Tuning an antibody Fv against a peptidase M15C domain

How does an antibody grip a surface where charged and greasy groups lie side by side? The site on our target, a peptidase M15C domain-containing protein, mixes acids, bases and histidines with loop tryptophans. Covering a ring can pay, but burying a charge without a partner usually costs. Every structure and outcome here is a model's prediction, untested by experiment.

Target sequence: MTRVEFTRKLVQLAMEMIQAGERFFFDYLKRSDEEQFRLFKKGRKQLPDGTWVIEDKSKVVTYIDGIHKKGKHQRGLAVDIYFVNEDGTLCWDRAKYEYWHKRWEELGGRPMISWDLVHFEG

Starting Fv: VH: DVQLVESGGGLVQPGGSRKLSCAASGFTYKEDEAHWVRQAPEMGLEWVAYISYTGLYQYYGDTVKGRFTISRDNPKNTLFLQMTSLRSEDTAMYYCARYFWFIRQGLILETYWGQGTSVTVSS VL: NIMLTQSPSSLAVSAGERVTMSCKSTQSLFNDRIQKNAFAWYQQKPGQSPKLLIYWASVRASGVPDRFTGSGSGTDFTLTINSVQPEDLAVYYCHQYMDGYTFGGGTKLEIK

The predicted pose of the binder on its target:
Amino acid sequence: MTRVEFTRKLVQLAMEMIQAGERFFFDYLKRSDEEQFRLFKKGRKQLPDGTWVIEDKSKVVTYIDGIHKKGKHQRGLAVDIYFVNEDGTLCWDRAKYEYWHKRWEELGGRPMISWDLVHFEG
Amino acid sequence: DVQLVESGGGLVQPGGSRKLSCAASGFTYKEDEAHWVRQAPEMGLEWVAYISYTGLYQYYGDTVKGRFTISRDNPKNTLFLQMTSLRSEDTAMYYCARYFWFIRQGLILETYWGQGTSVTVSS
Amino acid sequence: NIMLTQSPSSLAVSAGERVTMSCKSTQSLFNDRIQKNAFAWYQQKPGQSPKLLIYWASVRASGVPDRFTGSGSGTDFTLTINSVQPEDLAVYYCHQYMDGYTFGGGTKLEIK
């Protein structure tokens, strides 16, 4: 699936969710190479030869540098969708996630991962 | 006192049909995914079928595709396995299992298994 | 389909001994997003239902004694029992939940 195809399918899904009255938000729709590298640098320092090494493991947040290895969120082929209850708390209703994942699959997306409900992948 | 109880096993002729049930009680958690797993006499475990909480996703092992159907009745807290075109190699103890994923709590898994119901396919 | 191969098929040890058993997958079970392997070990004692021992390759299920340790990543996984007890007499099955659901053929552990 191309980034253009993914975007079109995601917009179609979002319109269906809006029309159904769903409360939701997107997260990690696209992360820039710069933002990913900024996160990679946490807990690391650069040596004189240009390589990055771990200085404080407790501050490390990712092992993906965003330059040499890229995740699906960086390639614009995945999004996290969080449903929200009327009181503003996160909704973890498995039935709601199953329903919209099935719609996403029918639009040409990948199936739900049962232990990663918010992850919608092209 | 969580319990899963399978029923509906017994002796059946080749080509016959059988519907297994799995009744659950004592669960404080509702949203699960569920499986049927079988074990032929003196053999290992074989995954048979999966069903998601709503039933929108159903998957089957290659040896039973097209012959077995998993289903659930959530108001009655009951799982089913409809078996058709039974063969001697379907002779096994059939277990139901419920998997509870606690994603918010750090991807914790809790599983519950019944004691099994025996199906014998014989002339 | 992901296939799992266990070795050895059986072994016998004295109580107090350390045992290891292996499971090999035809495909990687490592998920990059969550940084975990979708892999588990089950124990089945004679006449009983299977019981989850280890999930995510190395996380002990509730109530599982510390003597059970899971390790490995990707395609190669190991279950270790540091000091085998008489009640550990069982068949041990590996299981994957990365794509579909598959059990290994089992390793039968006997206590001399």
């Amino acid at each position: 699936m191309t980034r253009v195809e993914f975007t079109r399918k995601l917009v179609q899904l979002a319109m269906e969710m809006i029309q159904a009255g769903e409360r939701f938000f997107f997260d990690y729709l696209k992360r820039s190479d710069e933002e990913q590298f900024r996160l990679f640098k946490k807990g690391r320092k650069q040596l004189p030869d240009g390589t990055w090494v771990i200085e404080d493991k407790s501050k490390v947040v990712t092992y993906i540098d965003g330059i040499h290895k890229k995740g699906k969120h960086q390639r614009g082929l995945a999004v996290d969708i969080y449903f929200v209850n009327e009181d503003g708390t996160l909704c973890w209703d498995r039935a709601k996630y199953e329903y919209w994942h099935k719609r996403w699959e029918e639009l040409g997306g990948r199936p739900m991962i049962s232990w990663d409900l918010v992850h919608f992948e092209g | 006192d969580v319990q899963l109880v399978e029923s509906g096993g017994g002796l059946v002729q080749p080509g016959g049909s059988r519907k297994l049930s799995c009744a659950a009680s004592g669960f404080t958690y509702k949203e699960d995914e569920a499986h049927w797993v079988r074990q032929a006499p003196e053999m290992g475990l074989e995954w048979v079928a999966y069903i998601s909480y709503t039933g929108l996703y159903q998957y089957y092992g290659d040896t039973v595709k097209g012959r077995f159907t998993i289903s659930r009745d959530n108001p009655k807290n009951t799982l089913f396995l409809q078996m058709t075109s039974l063969r001697s190699e379907d002779t096994a103890m059939y277990y139901c299992a419920r998997y509870f994923w606690f994603i918010r709590q750090g991807l914790i898994l809790e599983t519950y298994w019944g004691q099994g119901t025996s199906v014998t396919v014989s002339s | 389909n992901i296939m799992l191969t266990q070795s050895p098929s059986s072994l016998a040890v004295s109580a107090g001994e350390r045992v290891t058993m292996s499971c090999k997958s035809t495909q990687s079970l490592f998920n990059d997003r969550i940084q975990k392997n979708a892999f588990a070990w089950y124990q089945q004692k004679p006449g009983q239902s299977p019981k989850l021992l280890i999930y995510w390759a190395s996380v002990r299920a509730s109530g599982v004694p510390d003597r059970f340790t899971g390790s490995g990543s990707g395609t190669d996984f190991t279950l270790t029992i540091n000091s085998v007890q008489p009640e550990d007499l069982a068949v041990y099955y590996c299981h994957q939940y990365m794509d579909g659901y598959t059990f290994g053929g089992g390793t039968k552990l006997e206590i001399k």

Numbering runs sequentially along each chain, without an antibody numbering scheme. Binder residues are marked heavy or light. Each mutant is made from, and compared with, the parent: the best design so far.

1. Heavy S52 hydrogen-bonds to target E98, and light W56 rests against target W115. Should heavy S52N with light W56F go into affinity maturation? Result: No; the pair is predicted to undermine binding severely. Heavy N52 keeps the hydrogen bond and light F56 still meets W115, but light N31 loses that tryptophan and heavy L56 leaves E98. Crowding at one site or a smaller ring at the other may be responsible.

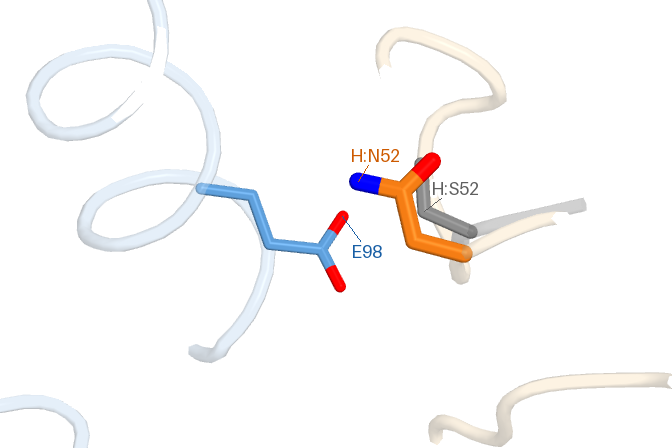
Heavy S52N beside target E98, with the old side chain gray, the new one orange and target residues blue. Each close-up shows one of several predicted models, with close polar atoms joined by dashes; the description keeps to bonds found in a majority of the models.

2. Heavy S52 bonds to target E98, while heavy I103 touches target W115 and L117. Does heavy S52R with heavy I103A give better affinity than the parent has? Result: No, predicted affinity is poorer. Heavy R52 lies against E98 and bonds to the backbone of target M112, but brings its positive charge near target R94. Heavy A103 touches target W92 instead of its old partners. Repulsion and lost packing are both plausible costs.

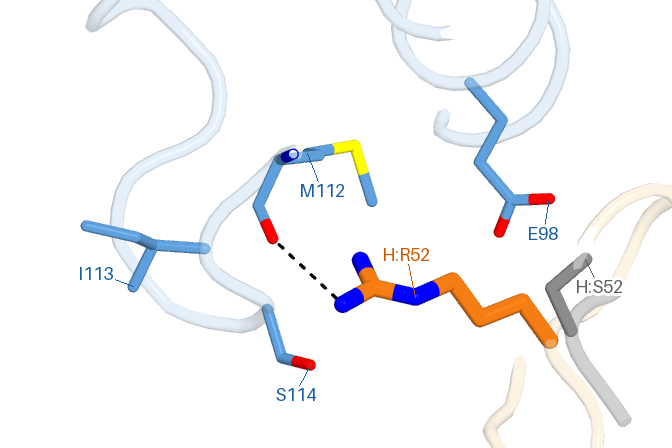
Heavy S52R with target E98, M112, I113 and S114.

3. Heavy L56 leans on target E98. Light R33 hydrogen-bonds to target H73 and H119 and forms salt bridges with D80 and D116. Would heavy L56M with light R33L change binding? Result: Yes, modelled binding is far weaker. Heavy M56 shifts to target Y99, and light L33 merely touches H119. A hydrocarbon probably leaves this polar cluster unsatisfied, though the methionine may share the blame.

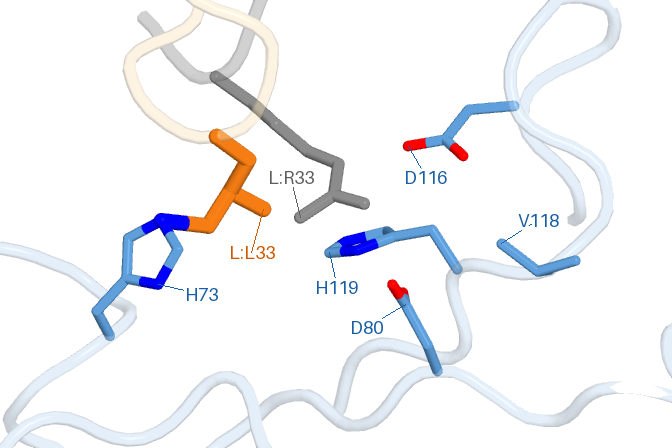
Light R33L among target H73, D80, D116 and H119.

4. Heavy S52 and heavy L56 both contact target E98, by hydrogen bond and packing respectively. Should heavy S52E with heavy L56Q go forward? Result: No; binding is expected to suffer greatly. The model cannot place this mutant reliably, so there are no new contacts to read. A carboxylate introduced beside E98 would plausibly repel it.

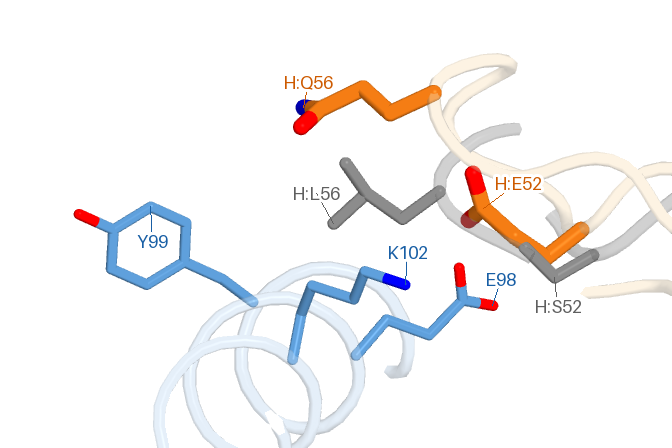
Heavy S52E and L56Q, laid onto the parent's pose, near target E98, Y99 and K102.

5. Heavy R104 lies against target W92, and light R33 engages target H73, D80, D116 and H119. Does heavy R104D with light R33N improve affinity? Result: Yes, predicted affinity is better, and this mutant becomes the parent. Heavy D104 still touches W92. Light N33 gives up the salt bridges but hydrogen-bonds to H73, D116 and H119. Heavy I103 also gains W92, and light I34 gains D116. A compact amide may satisfy the cluster as leucine cannot, but either substitution could supply the gain.

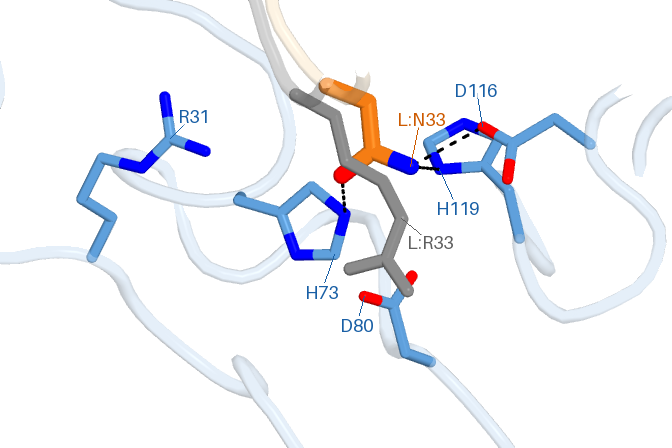
Light R33N, with the old binder laid onto the new pose, among target H73, D80, D116 and H119.

6. Heavy S52 still bonds to target E98, and light D32 touches target I64. Would heavy S52L with light D32L bind any differently? Result: Yes, much more weakly, by prediction. Heavy L52 touches E98 without a hydrogen bond, and heavy L56 loses that contact. Light L32 meets target T62 and bonds through its backbone to target R31. Every replacement tried for heavy S52 is larger and appears in a poorer mutant, which suggests limited room, although none is tested alone.

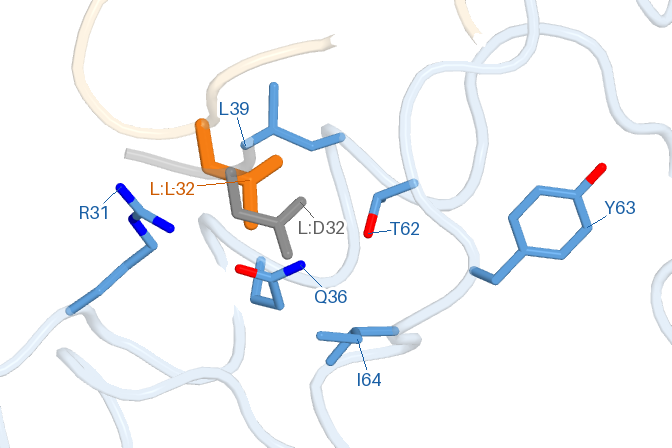
Light D32L near target R31, T62, Y63 and I64.

7. Light N31 and light Y97 both touch target W115, and Y97 also bonds to it through its backbone. Do light N31F and Y97A belong in the next round? Result: No; they seem to undermine predicted binding. Light F31 contacts target I113 and D116 instead. Light A97 still touches W115 but lacks the hydrogen bond, and heavy I103 loses W115 too. The likely cost is a looser enclosure around that ring.

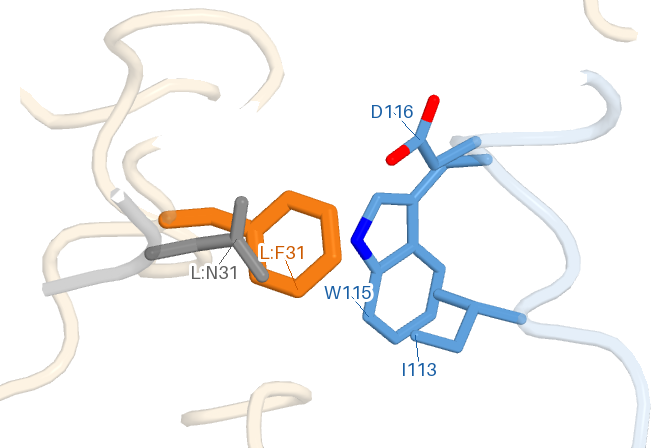
Light N31F with target I113, W115 and D116.

8. Heavy I103 contacts target W92, W115 and L117, while light Q35 only grazes target R31, V61 and T62. Does heavy I103P with light Q35K beat the parent's affinity? Result: Yes, computed affinity improves, and both substitutions are carried forward. Heavy P103 keeps only W92, and light K35 makes no consistent contact, so the contacts do not explain the gain. Proline might stiffen CDR-H3 in a useful shape, but that is conjecture.

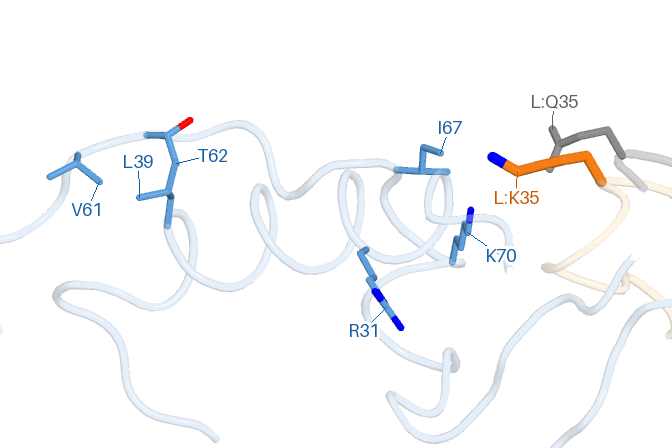
Light Q35K near target R31, V61 and T62.

9. Light N31 touches target W115, and light I34 touches both W115 and D116. Would light N31S with light I34V alter binding? Result: No, predicted binding is essentially unchanged, and the parent stays. Both smaller side chains keep the same partners, so modest trimming appears tolerable here.

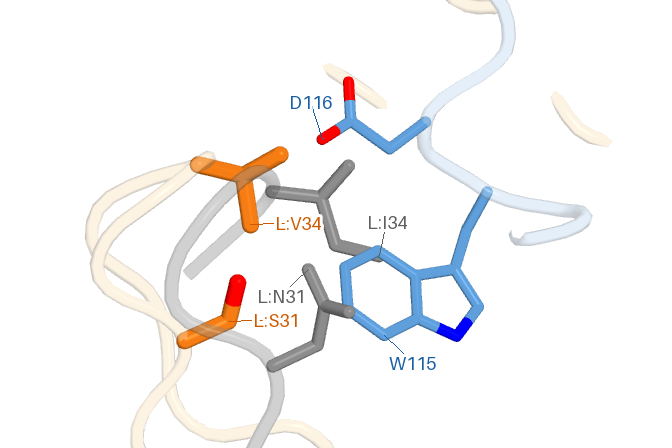
Light N31S and I34V beside target W115 and D116.

10. Heavy E31 touches target R94 and bonds to its backbone, but sits near the like charge of target D93. Heavy L56 rests on target E98. Should heavy E31Y with heavy L56T go into maturation? Result: Optional; modelled binding seems unaffected, so the parent is kept. Heavy Y31 hydrogen-bonds to D93 and touches R94, without the backbone bond. Heavy T56 moves to target K102, which heavy Y57 no longer lies against. Relief from repulsion may be offset by these losses.

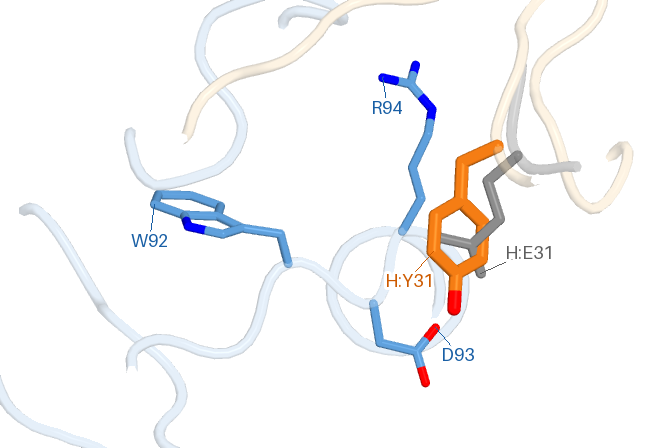
Heavy E31Y, with the old binder laid onto the new pose, near target W92, D93 and R94.

11. Heavy Y57 contacts target H101, K102, P111 and M112, with hydrogen bonds to E105 and the backbone of H101 and K102. Light N31 touches target W115. Does heavy Y57F with light N31S give better affinity? Result: Yes, predicted affinity is better, making this the new parent. Heavy F57 loses the hydrogen bonds but nestles among E98, H101, K102 and M112. Light S31 keeps W115, and light M98 now reaches it. Since N31S appears in a neutral mutant earlier, phenylalanine is the likelier contributor, though it is not isolated. Perhaps the hydroxyl's bonds do not repay the cost of stripping away its water.

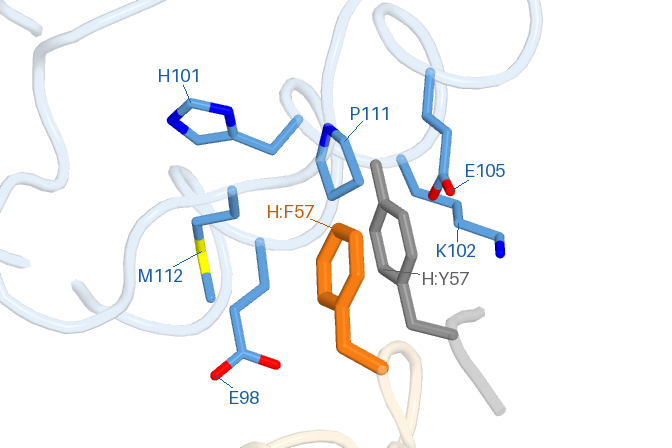
Heavy Y57F among target E98, H101, K102, E105 and M112.

12. Heavy Y53 lies on target R94 and A95, and heavy T54 on A95 and E98. Both bond to E98 through their backbones, as does the threonine's side chain. Would heavy Y53R with heavy T54D change binding? Result: Yes, it is predicted to be far weaker. No trustworthy bound structure emerges. Judging from the parent, arginine would face R94 and aspartate would face E98, so each may meet a like charge.

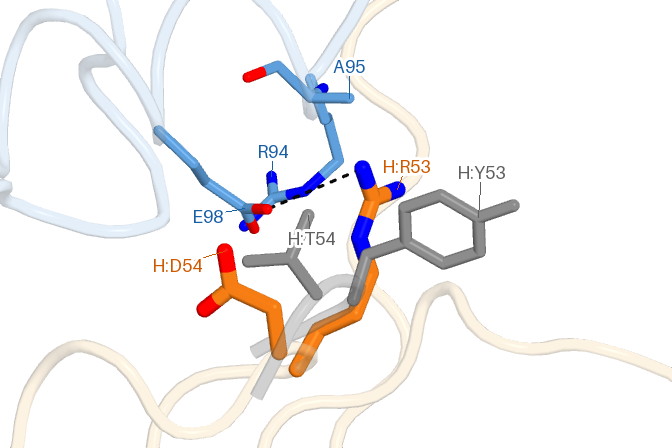
Heavy Y53R and T54D with target R94, A95 and E98.

13. Heavy I108 has no lasting contact with the target. In the current parent, light K35 touches target V61 near the positive charge of target R31. Should heavy I108A with light K35E go forward? Result: Optional; binding is expected to stay about the same, and the parent is retained. Heavy A108 makes no steady contact either. Light E35 only brushes target L39, and light D32 loses its packing against target T62. Reversing the charge creates no salt bridge with R31, which may explain the lack of benefit.

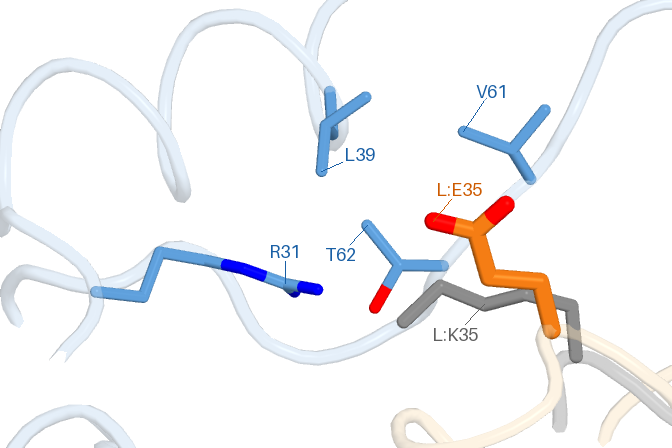
Light K35E near target R31, L39, V61 and T62.

14. Heavy Y53 covers target R94 and A95, and light K35 touches target V61. Does heavy Y53K with light K35M raise affinity? Result: No, computed affinity is poorer. Heavy K53 keeps R94 and the backbone bond to target E98 but loses A95. Light M35 meets target L39, while heavy L56 and light D32 lose packing against target K102 and T62 respectively. Both mutants with a base at heavy 53 fare poorly, suggesting that a neutral ring suits R94 better, though each carries another substitution.

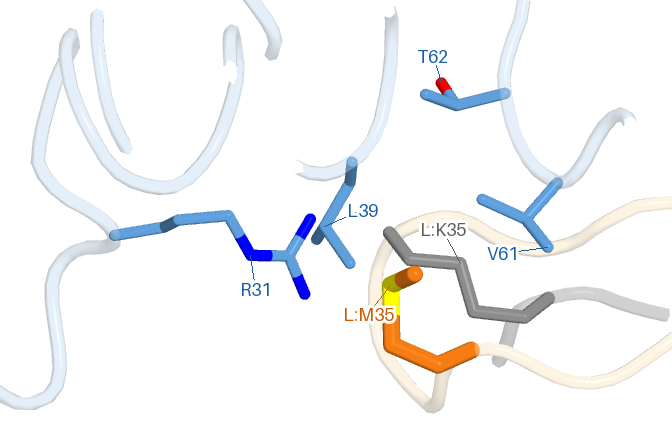
Light K35M near target R31, L39, V61 and T62.

15. Heavy F57 sits among target E98, H101, K102 and M112, and heavy W101 lies against target W115. Would heavy F57L with heavy W101F bind any differently? Result: Yes, more weakly in the prediction. Both new residues keep their partners, and heavy Y59 gains a bond to target E105. However, heavy E31 loses its bond to the target R94 backbone, and heavy Y53 leaves target A95. Smaller side chains may fill the same places less snugly.

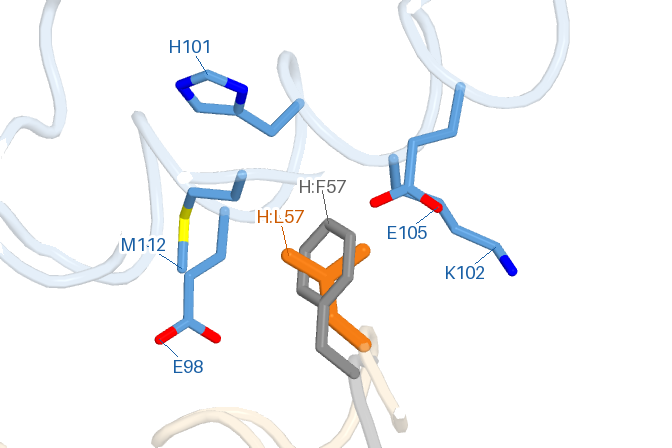
Heavy F57L among target E98, H101, K102 and M112.

The best design overall is mutant 11, carrying heavy Y57F, I103P and R104D with light N31S, R33N and Q35K. It is predicted to bind far better than the starting Fv, and its interface is modelled with confidence.

Final Fv: VH: DVQLVESGGGLVQPGGSRKLSCAASGFTYKEDEAHWVRQAPEMGLEWVAYISYTGLFQYYGDTVKGRFTISRDNPKNTLFLQMTSLRSEDTAMYYCARYFWFPDQGLILETYWGQGTSVTVSS VL: NIMLTQSPSSLAVSAGERVTMSCKSTQSLFSDNIKKNAFAWYQQKPGQSPKLLIYWASVRASGVPDRFTGSGSGTDFTLTINSVQPEDLAVYYCHQYMDGYTFGGGTKLEIK

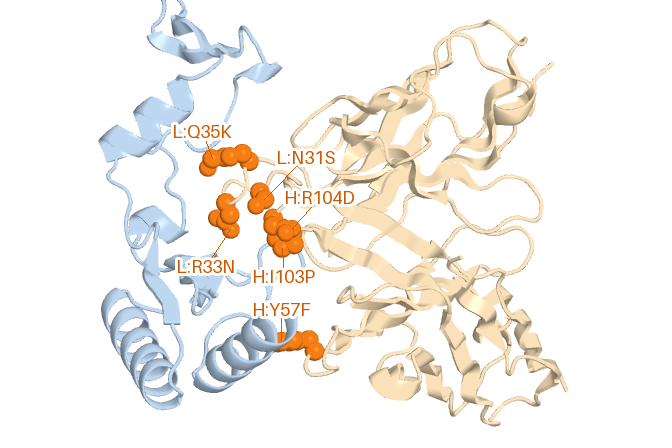
The final complex, with the target pale blue, the binder pale orange and side chains that differ from the start as orange spheres.

So what does this target want from a binder? Along the helix bearing target R94 to K102, the predictions favor small hydroxyl side chains at heavy 52 and 54 to bond with E98, a neutral aromatic ring at heavy 53, and phenylalanine at heavy 57. Around target W115, they favor the large aromatics heavy W101, light W56 and light Y97, with small residues at light 31 and a branched hydrocarbon at light 34. The best model also has a compact polar amide at light 33 facing target H119, light D32 hydrogen-bonding to target Q36, T62 and Y63, and heavy P103 and D104 against target W92.

The predictions argue against enlarging heavy 52, placing acids beside target E98 or bases beside R94, putting leucine at light 32 or 33, and shrinking the rings around W115. Because all substitutions come in pairs, each of these single-position preferences remains an inference.